# Fitting a minibinder to a helical surface of rings and charges

How can a small protein cover exposed aromatic rings while accommodating the charged side chains among them? That is the problem posed by this largely helical site on an ANR family transcriptional regulator from Sodalis. All structures and binding effects here are computed, and only experiments could confirm them.

The target, possibly one domain of the protein: MKNMKYFIEALLAKTLERNREFAEAAVQWGKAAKQAKSPHNMGWALTRKDYCKSCLRNGWMQRN

The 85-residue starting binder: GALPANAQEQPVFVEEEHVAEVRREAERLAGRLRFVSARRKSPGSDEFIVRLLQVDRPALVALLAALPPEVIEGPDPEDADDLDD

Folding the sequences together gives this model.
Amino acid sequence: MKNMKYFIEALLAKTLERNREFAEAAVQWGKAAKQAKSPHNMGWALTRKDYCKSCLRNGWMQRN
Amino acid sequence: GALPANAQEQPVFVEEEHVAEVRREAERLAGRLRFVSARRKSPGSDEFIVRLLQVDRPALVALLAALPPEVIEGPDPEDADDLDD
């Protein structure tokens, strides 16, 4: 069975990131990482958090 | 460079048309990251499960920064390795 807390938090983070809400997405990926039970999911969420912070810091515009 | 024997595996999803580019960029990060394998996510799918070995998280962040963010998807939405059941 999936870790539903992790799944929901990660889905929200991806949505925020897609909407170019990088500051909020980074926070949300951090929340997802805290819910992760496995190193793979924790590592991935922290990776996306750091990536979102880079987008915010560098002024990257993630548009569709 | 060879990676430590205990390097961590990170599965990711990559569309078929991007697998070669992901492999090439991962090879530029040799010593920190290794492209292990690529297999279709499911029969008939254009998406591949790509297995990466990484020594640390910054290695994977560097790969993501080298590519458009949509190229690599994490296993998170569909692959919760640690089950609560």

Each variant mutates the working design, the best binder so far. Residues belong to the binder unless marked as the target's.

## Leu60 to Tyr, Ile72 to Ala, Glu78 to Asp

Leu60 in helix 2 rests against target Thr47, while loop residues Ile72 and Glu78 meet target Trp44 and graze target Lys2, respectively. What follows from enlarging the first and shortening the others?

Prediction: The modelled interaction gets much weaker, with no reliable placement of the binder. Crowding by tyrosine or lost cover on the tryptophan could be responsible.

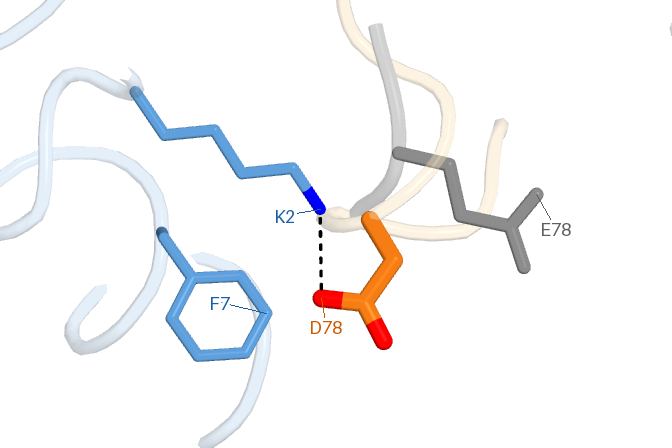
Glu78 to Asp near target Lys2 and Phe7, with the old side chain gray, the new one orange and target residues blue. Each close-up shows one of several predicted models, with close polar atoms joined by dashes; the text goes by what most predictions agree on, which may be fewer bonds.

## Arg57 to Lys, Asp82 to Val

Arg57 in helix 2 lies against target Leu46 and Thr47 and forms a salt bridge with target Asp50. Loop residue Asp82 has no consistent partner. How do lysine and valine compare?

Prediction: This variant is predicted to bind worse, and its position is uncertain. Lysine keeps the charge but may lack the reach, though valine could also contribute.

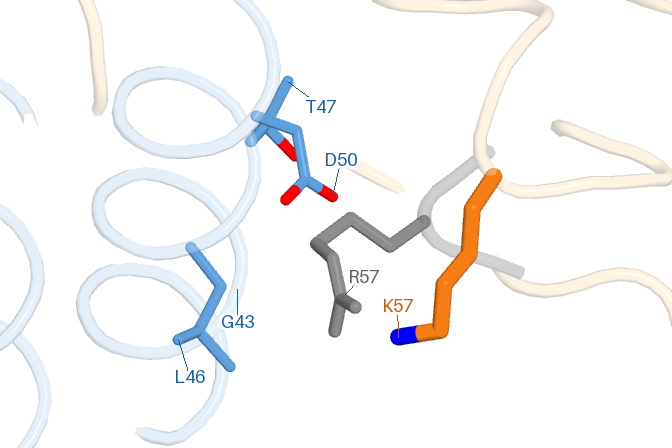
Arg57 to Lys beside target Leu46, Thr47 and Asp50.

## Val61 to Thr, Gly74 to Ala

Val61 in helix 2 contacts target Asp50, and loop residue Gly74 brushes target Trp44. What do a new hydroxyl and methyl group do?

Prediction: A weaker binder is expected, with no dependable arrangement. Threonine may destabilize the helix, or alanine may restrict the loop.

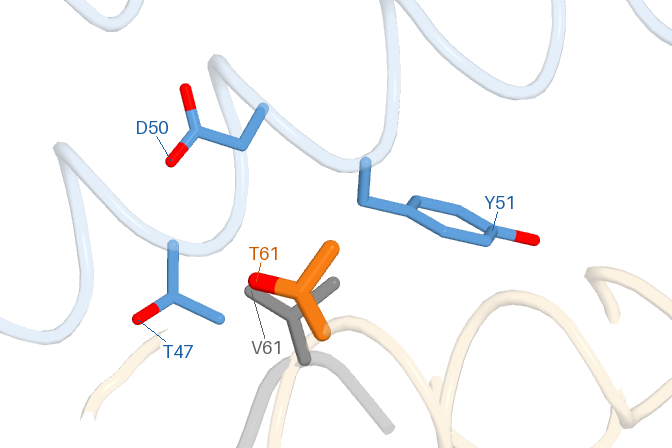
Val61 to Thr beside target Thr47, Asp50 and Tyr51.

## Gln54 to Phe, Leu67 to Phe

Neither Gln54 in strand 3 nor loop residue Leu67 steadily touches the target. Do aromatic rings here matter?

Prediction: The pair is predicted to be helpful, and both mutations enter the working design. Phe54 stays off the interface and Phe67 only grazes target Arg63. Elsewhere, Arg57 trades its salt bridge for hydrogen bonds to target Thr47 and the target Gly43 backbone, Asp82 gains a backbone hydrogen bond with target Asn3, and Ile72 stops packing against target Trp44. The benefit may be indirect, and neither mutation can be credited alone.

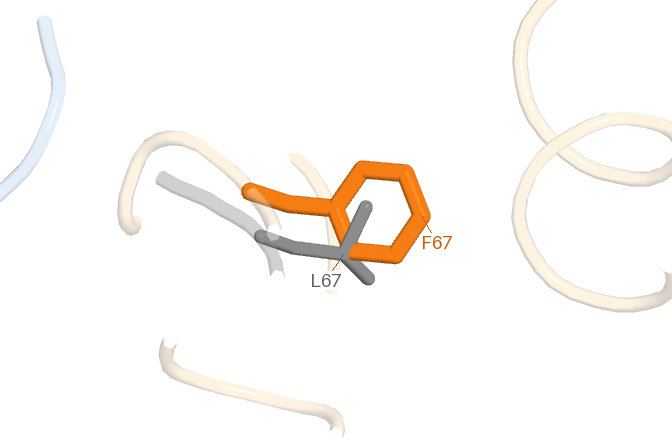
Leu67 to Phe, with no target residue near enough to draw.

## Pro77 to Glu

Loop residue Pro77 now lies against target Phe7, Ala10 and Leu11. What happens with a charge beside this nonpolar patch?

Prediction: The mutation is predicted to be harmless but brings no clear gain and is not kept. Glu77 has no steady contact, and Asp82 loses contacts with target Asn3, Ala36 and Lys37. These losses leave the neutral result unexplained.

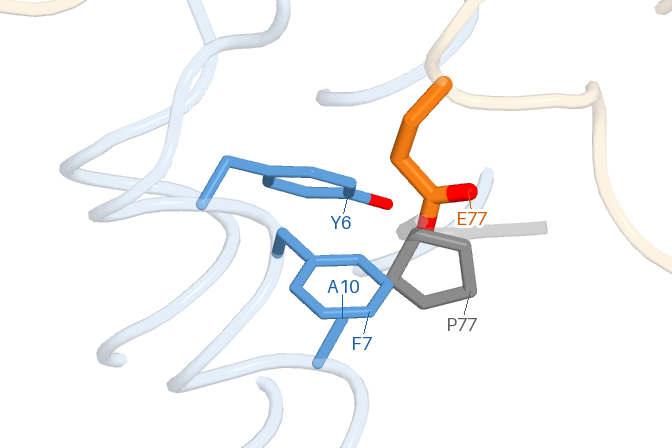
Pro77 to Glu near target Tyr6, Phe7 and Ala10, with the old binder overlaid on the new pose.

## Gly74 to Val

Gly74 only skims target Trp44. How does a branched, nonpolar side chain fare there?

Prediction: Modelled binding becomes far weaker, with no well-defined complex. The loop probably needs glycine's small size or its unusual range of backbone angles.

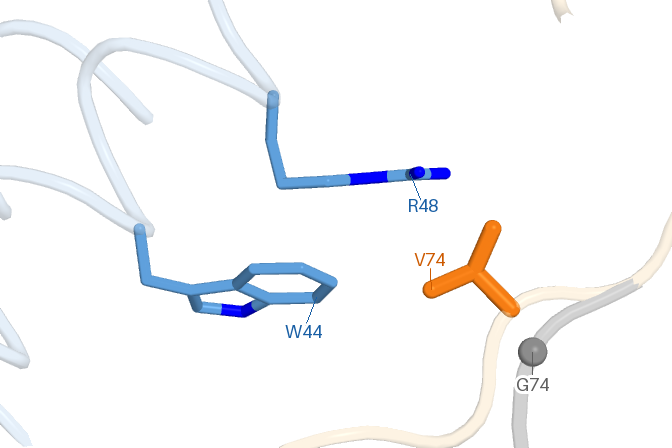
Gly74 to Val near target Trp44 and Arg48, with the old binder overlaid.

## Gln10 to Leu, Phe67 to Leu, Glu73 to Asp

Gln10 in strand 1 leans on target Trp44 and hydrogen-bonds to the backbone of target His40 and Trp44. Phe67 grazes target Arg63, and loop residue Glu73 pairs with target Lys14. What does changing all three do?

Prediction: The variant is expected to be a much weaker binder and cannot be placed reliably. Leu10 lacks side-chain hydrogen bonding and Asp73 has less reach, either of which might matter, as might losing the ring at 67.

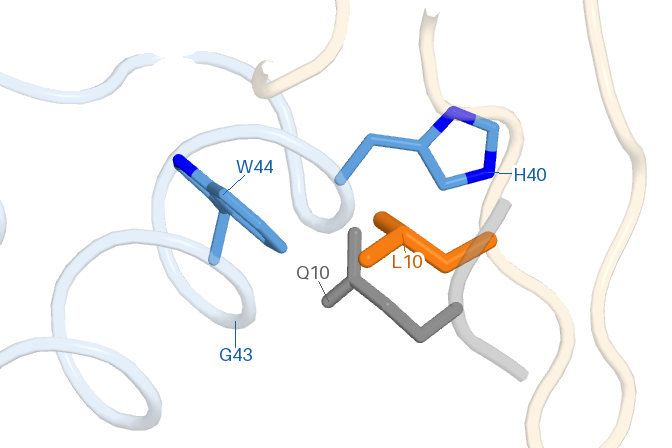
Gln10 to Leu beside target His40, Gly43 and Trp44.

## Arg57 to Leu, Pro77 to Tyr

Arg57 contacts target Gly43, Leu46 and Thr47, while Pro77 covers the patch around target Phe7. Do leucine and tyrosine suit these surfaces?

Prediction: Together they are predicted to be very harmful, leaving the complex poorly defined. Lost arginine hydrogen bonds or tyrosine's bulk are plausible causes.

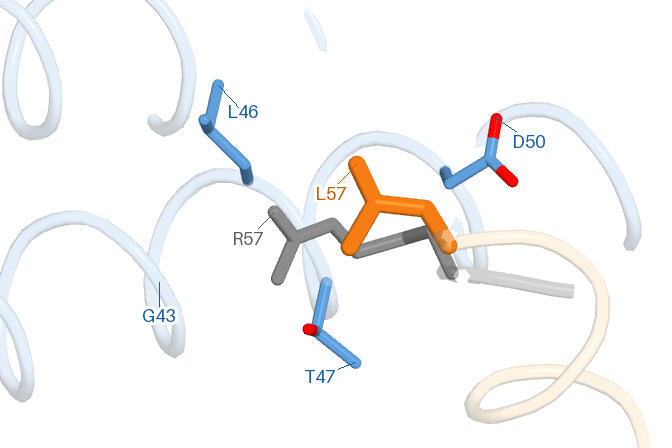
Arg57 to Leu beside target Gly43, Leu46, Thr47 and Asp50.

## Phe67 to Leu, Gly74 to Pro, Glu78 to Ser

Phe67 and Gly74 lightly touch target Arg63 and Trp44, respectively. Glu78 meets target Phe7, and its backbone hydrogen-bonds to target Lys2. How does the loop respond?

Prediction: The modelled interaction weakens sharply, with no trustworthy pose. Rigid proline at 74 is a suspect, given the valine result, but is not isolated here.

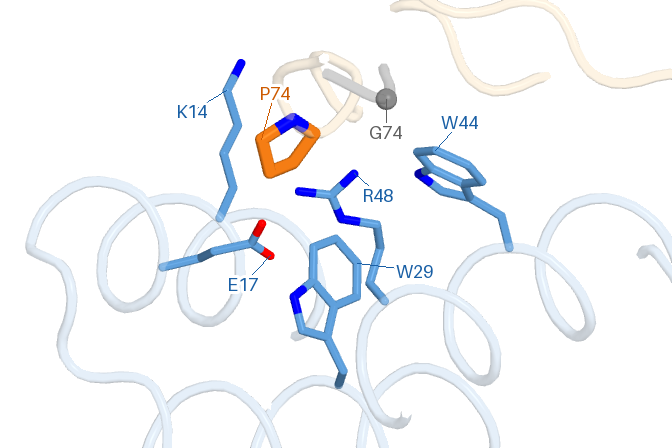
Gly74 to Pro near target Lys14, Trp44 and Arg48, with the old binder overlaid.

## Lys41 to Arg, Asp46 to Gly, Ile49 to Val

Loop residues Lys41 and Asp46, and Ile49 in strand 3, have no lasting target contacts. Does changing them affect binding?

Prediction: This variant is predicted to bind better and becomes the working design. The new residues also lack steady contacts, while Arg57 loses its hydrogen bonds to target Gly43 and Thr47, and Asp82 loses one to target Asn41. The contacts do not explain the gain.

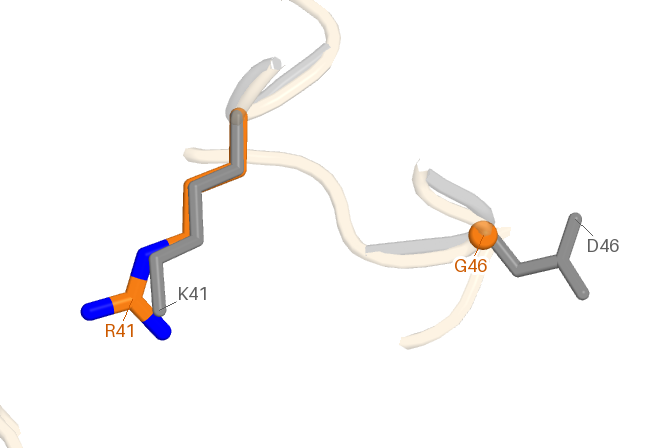
Lys41 to Arg and Asp46 to Gly, with the old binder overlaid and no target residue near enough to draw.

## Glu25 to Trp, Pro69 to Leu, Asp79 to Gln

Glu25 in helix 1 has no steady partner. In the loop, Asp79 grazes target Lys2, while Pro69 nestles among target Glu17, Arg20, Phe22, Tyr51 and Trp60, its backbone hydrogen-bonding to target Arg48. What do the replacements bring?

Prediction: A far weaker binder is expected, with no settled placement. Leucine may fit poorly where proline's compact ring sits, although the other mutations could contribute.

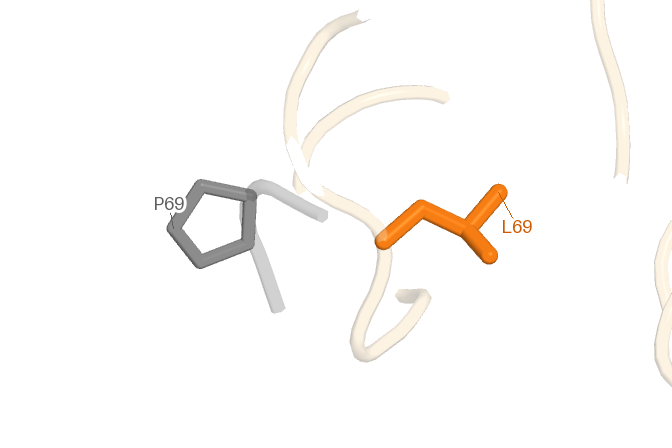
Pro69 to Leu, with the old binder overlaid and no target residue near enough to draw.

## Glu21 to Phe, Ala65 to Met, Glu70 to Gln

Glu21 in helix 1 and loop residue Glu70 form salt bridges with target Arg63 and Arg20, respectively. Ala65 in helix 2 just reaches target Tyr51, Ser54, Gly59 and Trp60. How does less charge and more bulk fare?

Prediction: The combination is predicted to be harmful. Met65 settles against target Tyr51, Ser54 and Cys55, but Phe21 has no steady partner, Gln70 only brushes target Arg18, and Pro69 loses target Arg20. The lost salt bridges may outweigh the added packing.

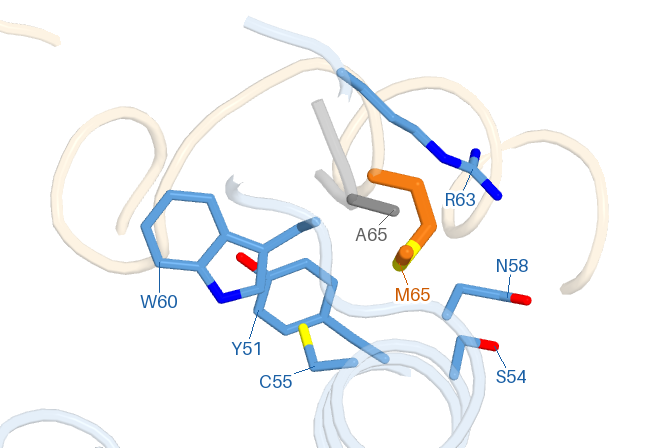
Ala65 to Met beside target Tyr51, Ser54, Cys55 and Trp60.

## Leu64 to Met, Asp79 to Gln, Asp82 to Phe

Leu64 in helix 2 touches target Trp44 and Tyr51. Asp79 skims target Lys2, and Asp82 skims target Met1 and Lys37. What comes of a more flexible side chain and fewer acids?

Prediction: The variant is predicted to bind much worse. Met64 adds target Thr47 and Arg48 to its contacts, but Gln79 and Phe82 find no steady partners, Pro68 leaves target Trp60, and Glu78 loses its hydrogen bond to target Lys2. Reduced attraction to the target's lysines may contribute.

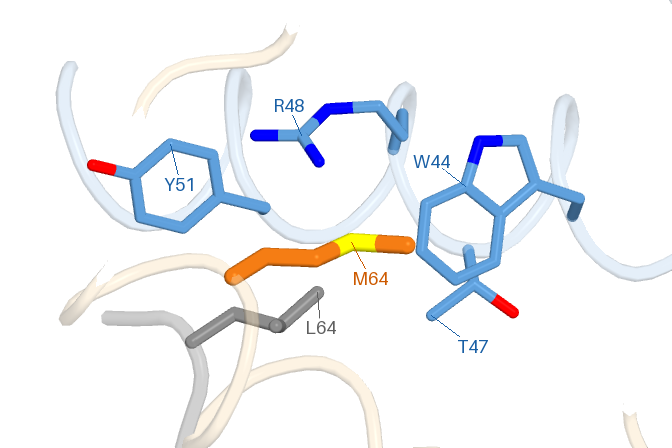
Leu64 to Met among target Trp44, Thr47, Arg48 and Tyr51.

## Gly74 to Met

Gly74 still sits at the edge of target Trp44. Does an unbranched side chain behave differently from valine?

Prediction: Methionine is also predicted to be very harmful, giving no reliable complex. This suggests that the problem is losing glycine, whatever the replacement's shape.

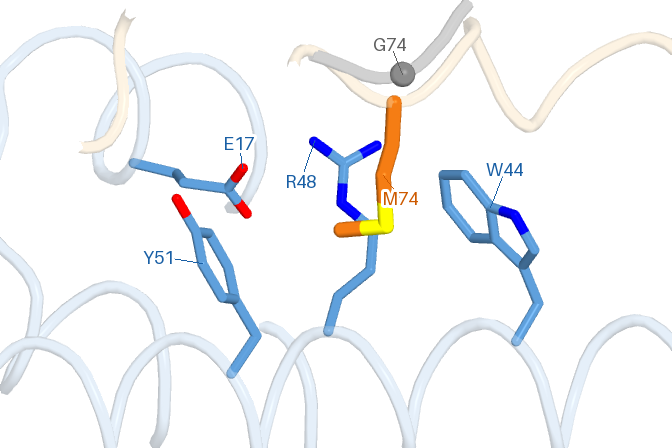
Gly74 to Met near target Glu17, Trp44, Arg48 and Tyr51, with the old binder overlaid.

## Gln10 to Met, Arg57 to His, Glu70 to Pro

Gln10 rests on target Trp44, Arg57 lies along target Leu46 and Thr47, and Glu70 pairs with target Arg20. Can the replacements fill these roles?

Prediction: The modelled interaction gets far weaker, and its geometry is uncertain. Proline cannot form the salt bridge and histidine has less reach than arginine, but the individual effects are unknown.

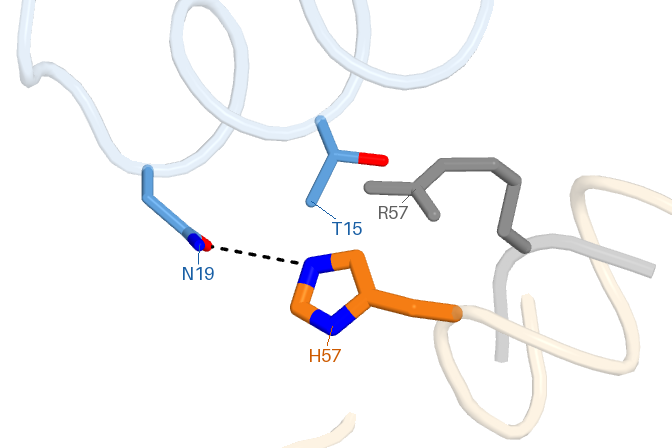
Arg57 to His near target Thr15 and Asn19, with the old binder overlaid.

## Ala65 to Leu

Ala65 makes only glancing contact with target Tyr51, Ser54, Gly59 and Trp60. What does a larger nonpolar side chain do on its own?

Prediction: The modelled interaction gets stronger, and Leu65 joins the working design. It presses against target Tyr51, Ser54 and Gln62, and forms backbone-to-backbone hydrogen bonds with target Met61 and Gln62. Leucine probably fills spare room and helps order the target's terminal loop.

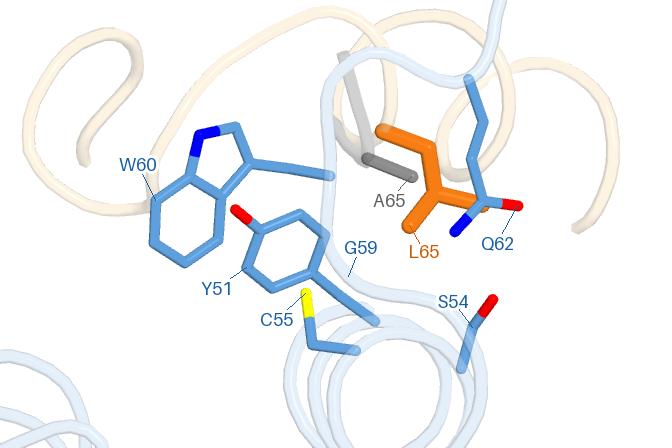
Ala65 to Leu beside target Tyr51, Ser54, Trp60 and Gln62.

## Leu65 to Ile

Leu65 now links target Tyr51 and Ser54 with target Met61 and Gln62. How does its isomer compare?

Prediction: The isoleucine variant is predicted to bind far worse, so leucine stays. Ile65 retains only target Tyr51. Val61 also loses target Thr47, Phe67 its hydrogen bond to target Tyr51, and Pro68 target Trp60, although Gln10 gains a hydrogen bond to the target Trp44 backbone. Branching next to the backbone probably fits this space poorly.

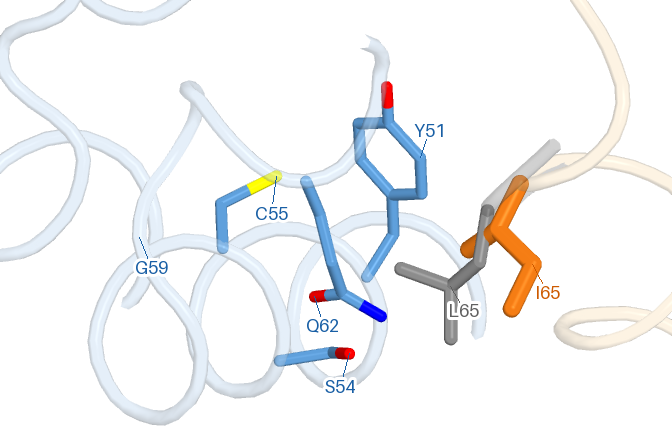
Leu65 to Ile beside target Tyr51, Ser54 and Gln62.

## What this target wants from a binder

The best design carries Lys41 to Arg, Asp46 to Gly, Ile49 to Val, Gln54 to Phe, Ala65 to Leu and Leu67 to Phe. It is predicted to bind far better than the start, with a confidently modelled interface.

Its sequence: GALPANAQEQPVFVEEEHVAEVRREAERLAGRLRFVSARRRSPGSGEFVVRLLFVDRPALVALLLAFPPEVIEGPDPEDADDLDD

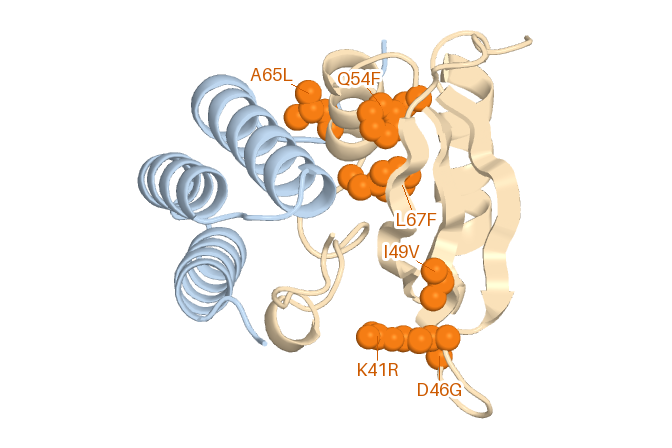
The final complex, with the target pale blue, the binder pale orange and side chains that differ from the start as orange spheres.

The predictions favor nonpolar packing along helix 2: Leu60 and Val61 on target Thr47, Leu64 on target Trp44 and Tyr51, and leucine at 65, the only gain traced to a single mutation. The long Arg57 side chain covers target Leu46 and Thr47, while Gln10 and Val12 meet target Trp44.

In the loop, they favor compact Pro69 among the target's rings, glycine at 74, and acids facing positive charges: Glu70 with target Arg20, and Glu73 with target Lys14 and Arg18. Position 77 tolerates glutamate.

The clearest choices to avoid are valine or methionine at 74 and isoleucine at 65. Replacing Gln10, Arg57, Pro69 or the salt-bridging glutamates also looks unfavorable, though that evidence comes only from combined mutations.